The target is an archaeal tetratricopeptide repeat protein: MEQENHPLDGDLELKAREARVYVIAGEGYLKERWYSQADSCFYNALLLQPDNLDANLGIGQIHLESRAYAKAAERFQKALDLNPEHTRAQKCYTLAMELNAESKDDHTSSIRRIYEADVSEKTVN

The starting antibody Fv, numbered sequentially along each chain, is: VH: QVQLLESGAVLARPGTSVKISCKASGFIYRGDQVHWVKQRPGQGLEWIGGNNLDSGETMYDPKFQGRVTITADTSTSTVFMELSSLRSEDTAVYYCARDALFSLQYWGQGTLVTVSS VL: DIQMTQSPSSLSASVGDRVTITCKASQDVSNFLSWYQQKPEKAPKSLIYYAAYLADGVPSRFSGSGSGTDYTLTISSLQPEDFATYYCLQTLPGSWTFGGGTKVEIK

The two are predicted to dock like this:
Amino acid sequence: MEQENHPLDGDLELKAREARVYVIAGEGYLKERWYSQADSCFYNALLLQPDNLDANLGIGQIHLESRAYAKAAERFQKALDLNPEHTRAQKCYTLAMELNAESKDDHTSSIRRIYEADVSEKTVN
Amino acid sequence: QVQLLESGAVLARPGTSVKISCKASGFIYRGDQVHWVKQRPGQGLEWIGGNNLDSGETMYDPKFQGRVTITADTSTSTVFMELSSLRSEDTAVYYCARDALFSLQYWGQGTLVTVSS
Amino acid sequence: DIQMTQSPSSLSASVGDRVTITCKASQDVSNFLSWYQQKPEKAPKSLIYYAAYLADGVPSRFSGSGSGTDYTLTISSLQPEDFATYYCLQTLPGSWTFGGGTKVEIK
Repeated sequence: MEQENHPLDGDLELKAREARVYVIAGEGYLKERWYSQADSCFYNALLLQPDNLDANLGIGQIHLESRAYAKAAERFQKALDLNPEHTRAQKCYTLAMELNAESKDDHTSSIRRIYEADVSEKTVN
Repeated sequence: QVQLLESGAVLARPGTSVKISCKASGFIYRGDQVHWVKQRPGQGLEWIGGNNLDSGETMYDPKFQGRVTITADTSTSTVFMELSSLRSEDTAVYYCARDALFSLQYWGQGTLVTVSS
Repeated sequence: DIQMTQSPSSLSASVGDRVTITCKASQDVSNFLSWYQQKPEKAPKSLIYYAAYLADGVPSRFSGSGSGTDYTLTISSLQPEDFATYYCLQTLPGSWTFGGGTKVEIK
């Protein structure tokens, strides 16, 4: 059995490629509200690439839709640490913090609207 | 690198059962599934069912419900398919395949099951 | 429960031709649709996942498109190694269904 025969750059490239694939799968499941499957995909992406921005956004979204607002804010903060200019992360972080403080009954439509706008924009690009 | 190795060809009589195996190697990610696919000689692909390696949950095509049992031994990374009450139309190659990305990315070599009277 | 109607069941084409193969689902499968290539005596090979994403190592002449119930596999310029049988598979969580297959033969 051969261990670590790949150049360090080759290992990173393979991990990034596989992580992107899990992000695509997770976003597909999340779009259709298959949360358990989406969660598994995003965690697999983070296993391969711990600083994956899109995986953090995905997990944050799952937390928002399950009303775990503090955990959602934590994930969106991690996304903002990676890219402070990320528009969806900014909006979702603000929403998560506001919802955490206010304890409102049902914000499901607002949470989903931000996600779907972002997914539409990324797909067109 | 993921590989799937299936057990060898089987000759069986109608009315009996067959149990075939699929050994997975390589890293298995959370939520990965192994699926079984049937192909009769000269015919198309037919999905039989799948098993979630993490949870143990199984799914079956209704056509095979009640005749097929898919199980896993996580300590050996092996998935099994048992098909009972064999009929002549069960003569086929049976593939195991591993789900990644809503698709069957990795396939075993196939196991020929021949049911003869 | 979901029926997949794949067409045509066979076609003849020349090297360099543009080939299109379609799958129609009996209900919306929300891009949970993949495409496979199978050569005689071999296991199938993944081509396309989530309707339009190329599987690793698949040449760019292959592409997938569609949404909802209607999906298409396109080979932009057929090569000698592309003569094979092609299948779609719907993979919504739950029961999965293959299309009937399309045999692509040399003209």

All structures and outcomes described here are model predictions, and none comes from an experiment.

Problem: Heavy-chain Tyr29, in CDR-H1, hydrogen-bonds to the target's Glu18 and packs against its Tyr22, Asn44, Leu47 and Leu48. What happens with Tyr29Phe?

Solution: Predicted affinity is essentially unchanged, and the starting design remains the parent sequence. Phenylalanine lacks the hydroxyl for the hydrogen bond and keeps only the packing against Asn44, which suggests that the bond contributes little.

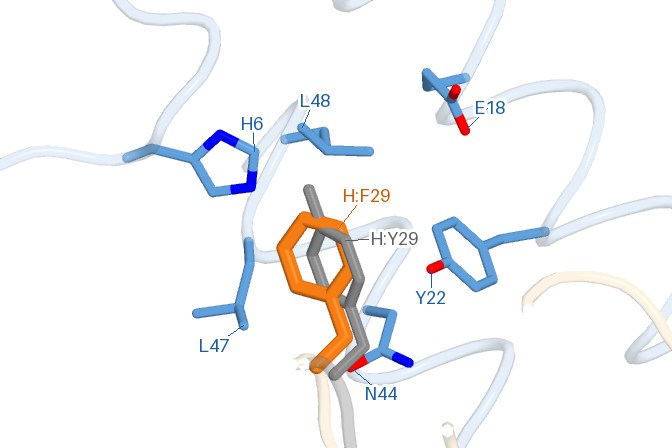
Heavy-chain Tyr29Phe near the target's Glu18, Tyr22, Asn44, Leu47 and Leu48, with the old side chain gray, the new one orange and target residues blue. These views use one predicted model apiece and draw its polar contacts as dashes; the text follows the consensus of the predictions, so the two can differ.

Problem: Heavy-chain Gln105, in CDR-H3, has no steady target contact, while light-chain Ser30, in CDR-L1, hydrogen-bonds to the target's Glu32. How do Gln105Lys and Ser30Lys fare together?

Solution: The pair is predicted to strengthen binding, and this mutant becomes the parent sequence. Lys105 forms a salt bridge with the target's Glu18, whereas Lys30 only grazes Glu32. Positive charge plausibly suits these acidic spots, though nearby contacts also rearrange and neither substitution can be credited alone.

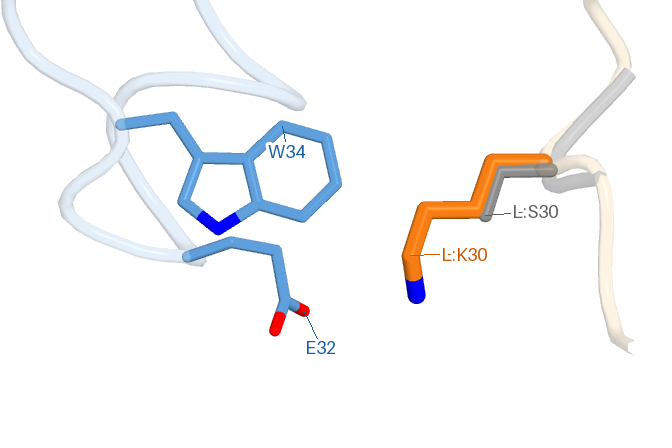
Light-chain Ser30Lys near the target's Glu32 and Trp34, with the old binder laid onto the new pose.

Problem: In CDR-H3, heavy-chain Phe102 lies against the target's Val21, Tyr22, Ala25 and Cys41, and Lys105 pairs with its Glu18. What do Phe102Tyr and Lys105Asn do?

Solution: This mutant is expected to be a weaker binder and is set aside. The pose shifts, with Tyr102 packing against the target's Ile24, Ala25 and Tyr29 and hydrogen-bonding to the Ala25 backbone. Neutral Asn105 loses the salt bridge, a likely cost, although the tyrosine may share the blame.

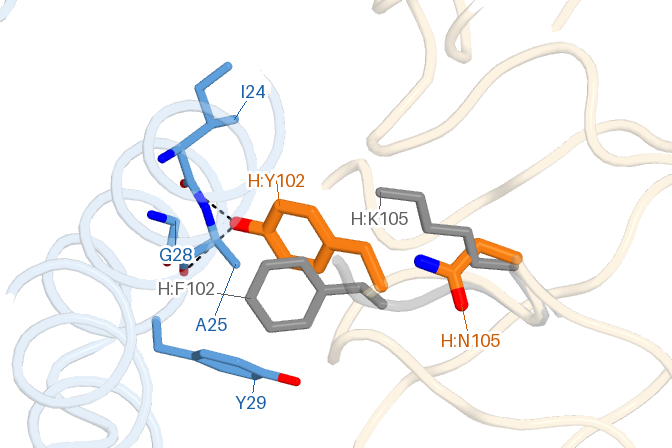
Heavy-chain Phe102Tyr and Lys105Asn, with the target's Ile24, Ala25, Gly28 and Tyr29 drawn and the old binder laid onto the new pose.

Problem: Light-chain Tyr50, in CDR-L2, rests on the target's Val21 and Ala25. What is the effect of Tyr50Leu?

Solution: Predicted affinity decreases, so the tyrosine stays. Leucine still touches Ala25 but no longer reaches Val21, and a backbone hydrogen bond between heavy-chain Leu101 and the target's Tyr22 disappears. A broad ring probably covers these small nonpolar side chains better than leucine can.

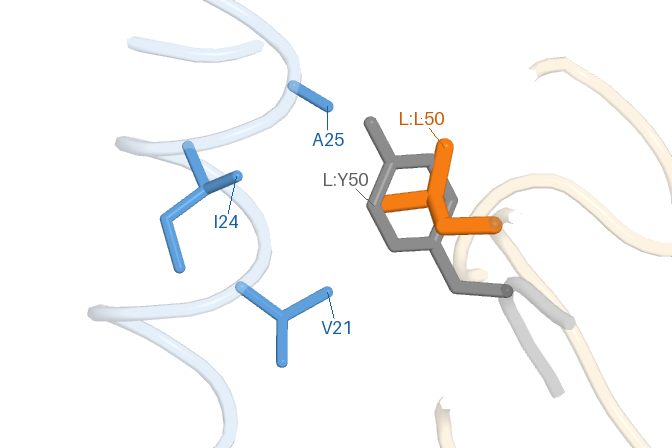
Light-chain Tyr50Leu beside the target's Val21, Ile24 and Ala25.

Problem: Light-chain Ala52, also in CDR-L2, makes no lasting contact with the target. How does Ala52Ser compare?

Solution: The substitution is expected to enhance affinity and joins the parent sequence. Serine makes no steady contact either, so the contacts do not explain the gain.

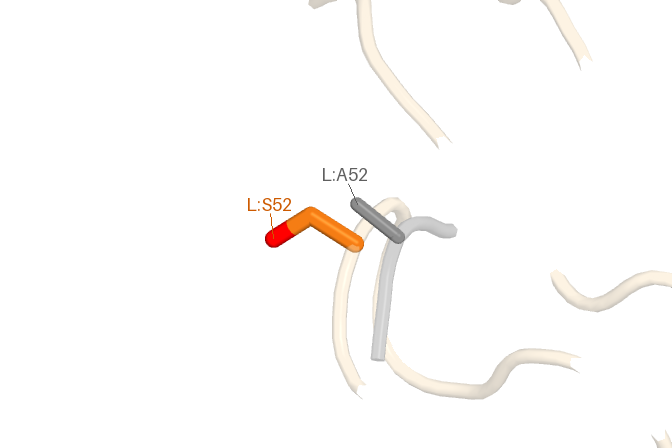
Light-chain Ala52Ser, with no target residue close enough to be drawn.

Problem: Heavy-chain Tyr29 now packs against the target's Asn44 and Leu48, and light-chain Tyr50 against its Val21, Ile24 and Ala25. What follows from Tyr29Arg with Tyr50Arg?

Solution: The mutant scores far below the parent sequence in predicted binding and is dropped. It cannot be placed reliably on the target, so there are no new contacts to read. Both substitutions bring charge to largely nonpolar patches, where burying it would probably be costly.

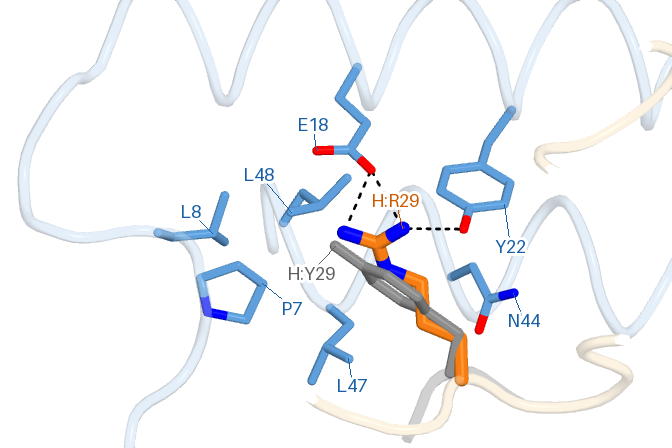
Heavy-chain Tyr29Arg, with the target's Glu18, Tyr22, Asn44, Leu47 and Leu48 among the residues drawn.

Problem: Heavy-chain Phe102 still contacts the target's Val21, Tyr22, Ala25 and Cys41, while light-chain Trp96, in CDR-L3, has no steady partner there. Where do Phe102Pro and Trp96Ala lead?

Solution: Predicted affinity increases, and both substitutions are carried forward. Pro102 keeps only the Ala25 contact, and Ala96 stays clear of the target. Some neighboring contacts are lost, but heavy-chain Tyr29 regains the target's Tyr22, and light-chain Phe32 picks up its Gly28 and Trp34. Removing bulk may let the loops settle closer, and proline may stiffen CDR-H3, but their effects cannot be separated.

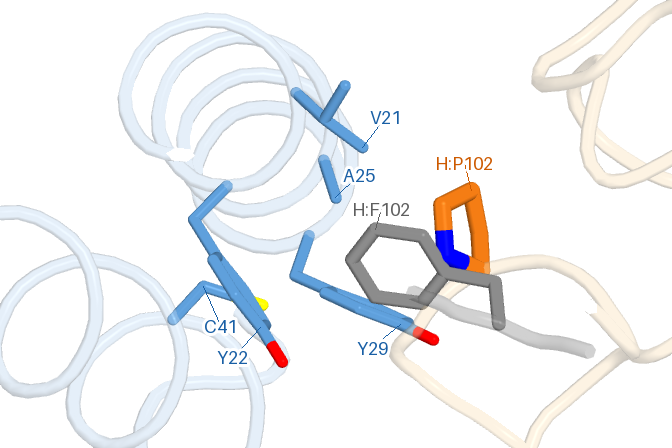
Heavy-chain Phe102Pro near the target's Val21, Tyr22, Ala25, Tyr29 and Cys41.

Problem: Heavy-chain Arg30, in CDR-H1, forms a salt bridge with the target's Asp39, packs against Ser40 and Tyr43, and makes a backbone hydrogen bond to Asn44. What does Arg30Lys change?

Solution: The mutant is expected to bind about as well as the parent sequence, which is retained. Lysine reproduces all these contacts, so a long, positive side chain of either kind seems to serve.

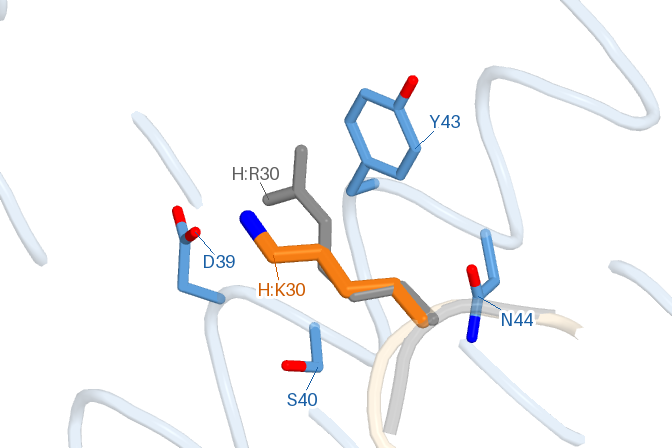
Heavy-chain Arg30Lys beside the target's Asp39, Ser40, Tyr43 and Asn44.

Problem: Heavy-chain Gly26, in CDR-H1, has no steady target contact, and light-chain Phe32, in CDR-L1, sits against the target's Gly28, Tyr29 and Trp34. How do Gly26Ser and Phe32Tyr perform?

Solution: They are predicted to weaken binding sharply, and neither is kept. Tyr32 preserves the packing and adds hydrogen bonds to the target's backbone at Ala25 and Tyr29. Ser26 stays out of contact, but neighboring heavy-chain Phe27 loses the target's Leu47. The new bonds may not repay burying a hydroxyl, or CDR-H1 may need glycine's flexibility.

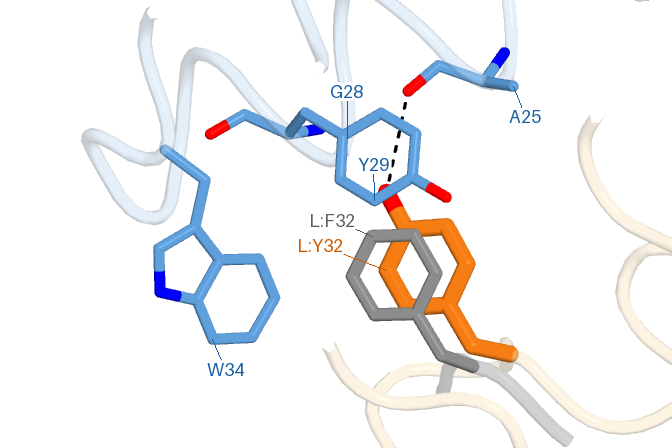
Light-chain Phe32Tyr near the target's Ala25, Gly28, Tyr29 and Trp34.

Problem: Light-chain Lys30 now forms a salt bridge with the target's Glu32, and light-chain Pro93, in CDR-L3, touches its Trp34 and Gln37. What comes of Lys30Tyr with Pro93Tyr?

Solution: A much weaker binder is expected, so the parent sequence stands. Tyr30 packs against Glu32 without pairing with its charge. Tyr93 keeps Trp34 but loses Gln37, and light-chain Phe32 slips off Trp34. The missing salt bridge and extra bulk could both contribute.

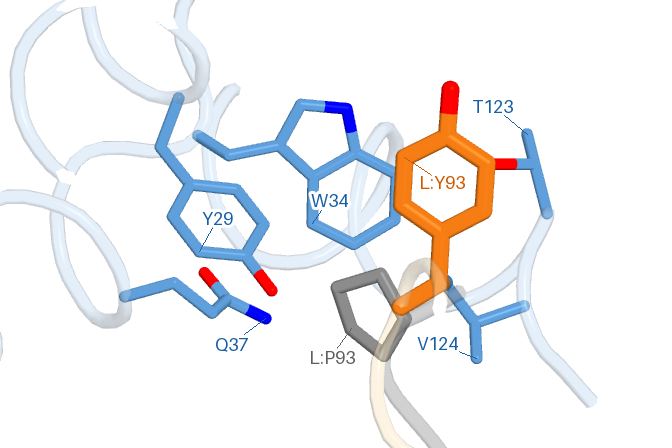
Light-chain Pro93Tyr, with the target's Tyr29, Trp34 and Gln37 among the residues drawn.

Problem: Heavy-chain Gly26 remains out of contact, and light-chain Phe32 remains against the target's Gly28, Tyr29 and Trp34. What about Gly26Pro with Phe32Trp?

Solution: This combination is expected to reduce affinity and is left behind. Trp32 keeps the packing and also reaches the target's Ala25, while Pro26 has no steady partner. The contacts do not account for the decline. Both mutants that alter these positions alter them together, so either position could be responsible.

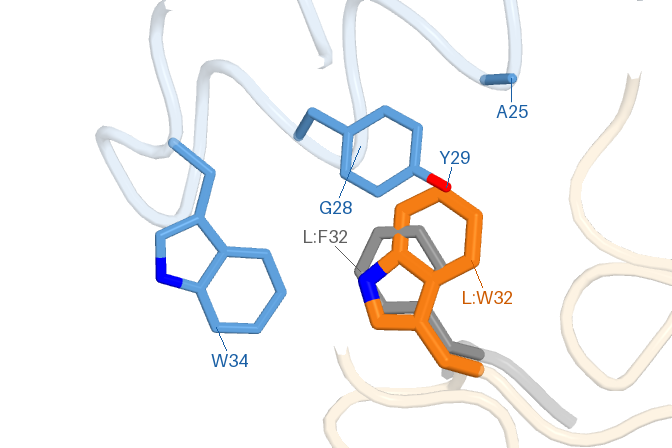
Light-chain Phe32Trp near the target's Ala25, Gly28, Tyr29 and Trp34.

Problem: In CDR-L2, light-chain Tyr53 packs against the target's Ile24, and light-chain Asp56 forms a salt bridge with its Arg17. How does the design respond to Tyr53Lys and Asp56Glu?

Solution: Predicted affinity holds about level, and the parent sequence is kept. Lys53 still touches Ile24, presumably through its hydrocarbon stem, and Glu56 maintains the salt bridge. Each new residue appears to do the old one's main job.

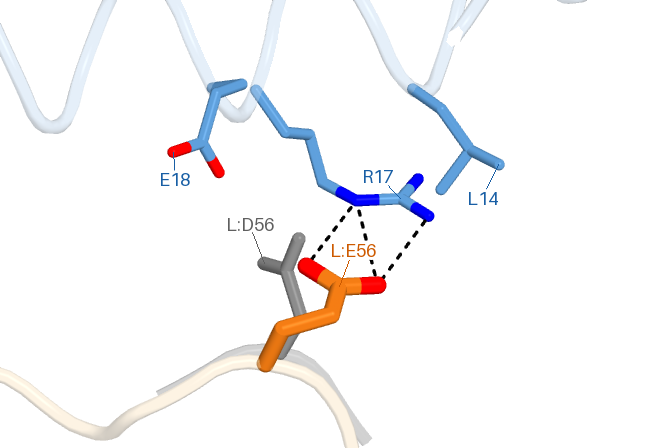
Light-chain Asp56Glu near the target's Leu14, Arg17 and Glu18.

Problem: With light-chain Tyr53 still resting on the target's Ile24, what does Tyr53Ile do by itself?

Solution: No real change in binding is predicted, and tyrosine stays. Isoleucine also packs against Ile24, while heavy-chain Ala100 and Pro102 gain contacts with the target's Tyr22 and Tyr29, respectively. This position seems to accept various side chains that offer some nonpolar surface.

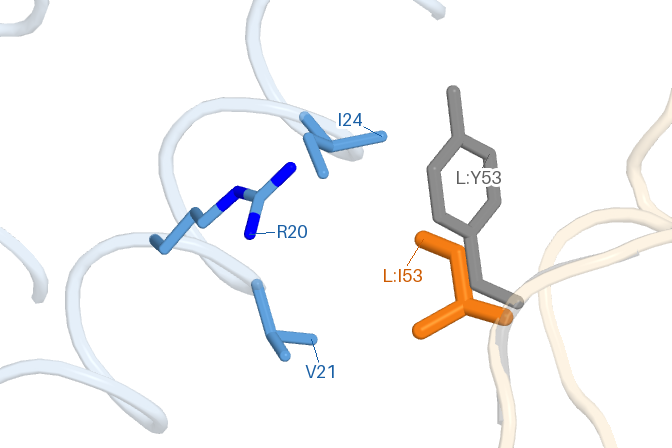
Light-chain Tyr53Ile near the target's Arg20, Val21 and Ile24.

Problem: Heavy-chain Asp99, in CDR-H3, makes no steady contact with the target. What is the result of Asp99Phe?

Solution: The mutant scores above the parent sequence in predicted binding and replaces it. Phe99 only brushes the target's Tyr29, but heavy-chain Leu101 and Pro102 now both pack against that ring. The benefit may be indirect, from reshaping the loop or removing a negative charge near a partly acidic surface.

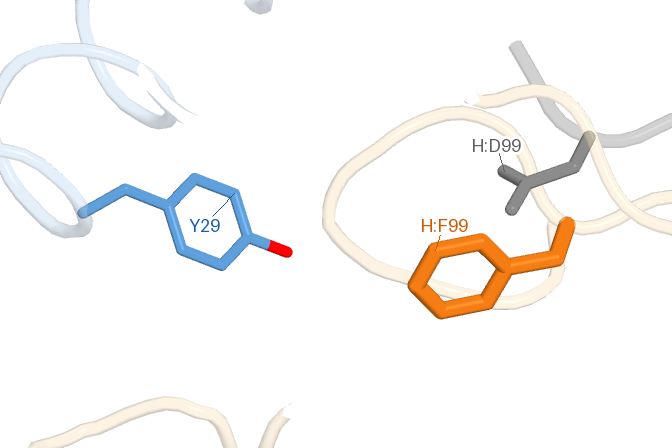
Heavy-chain Asp99Phe near the target's Tyr29.

The best design carries heavy-chain Asp99Phe, Phe102Pro and Gln105Lys, plus light-chain Ser30Lys, Ala52Ser and Trp96Ala. It has a confidently modelled interface and is expected to be a much stronger binder than the starting design.

Its sequence is: VH: QVQLLESGAVLARPGTSVKISCKASGFIYRGDQVHWVKQRPGQGLEWIGGNNLDSGETMYDPKFQGRVTITADTSTSTVFMELSSLRSEDTAVYYCARFALPSLKYWGQGTLVTVSS VL: DIQMTQSPSSLSASVGDRVTITCKASQDVKNFLSWYQQKPEKAPKSLIYYASYLADGVPSRFSGSGSGTDYTLTISSLQPEDFATYYCLQTLPGSATFGGGTKVEIK

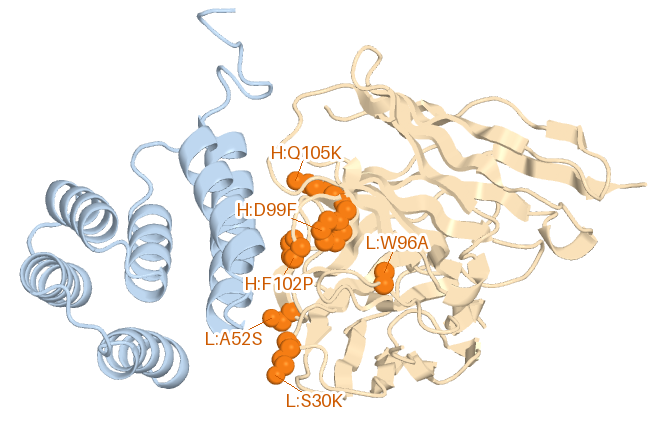
The final complex, with the target pale blue, the binder pale orange and side chains that differ from the start as orange spheres.

The predictions favor nonpolar coverage of this target's helices, accompanied by matching charges. Aromatic rings suit heavy-chain position 29, near the target's Asn44 and Leu48, and light-chain position 50, along the helix bearing Val21 and Ile24. Heavy-chain Phe27 covers the target's Leu47, while heavy-chain Leu101 and compact Pro102, with Phe99 nearby, meet its Tyr29. Light-chain Phe32, Leu92 and Pro93 gather around its Trp34.

The favored charges are positive at heavy-chain 105, heavy-chain 30 and light-chain 30, facing the target's Glu18, Asp39 and Glu32 respectively, and negative at light-chain 56, facing Arg17. Light-chain 53 is tolerant.

The predictions argue against leucine at light-chain 50. From paired substitutions, they also caution against arginines on the nonpolar patches, giving up the lysine salt bridges, enlarging light-chain Phe32 or Pro93, and replacing heavy-chain Gly26. Extra contacts alone do not guarantee higher predicted affinity.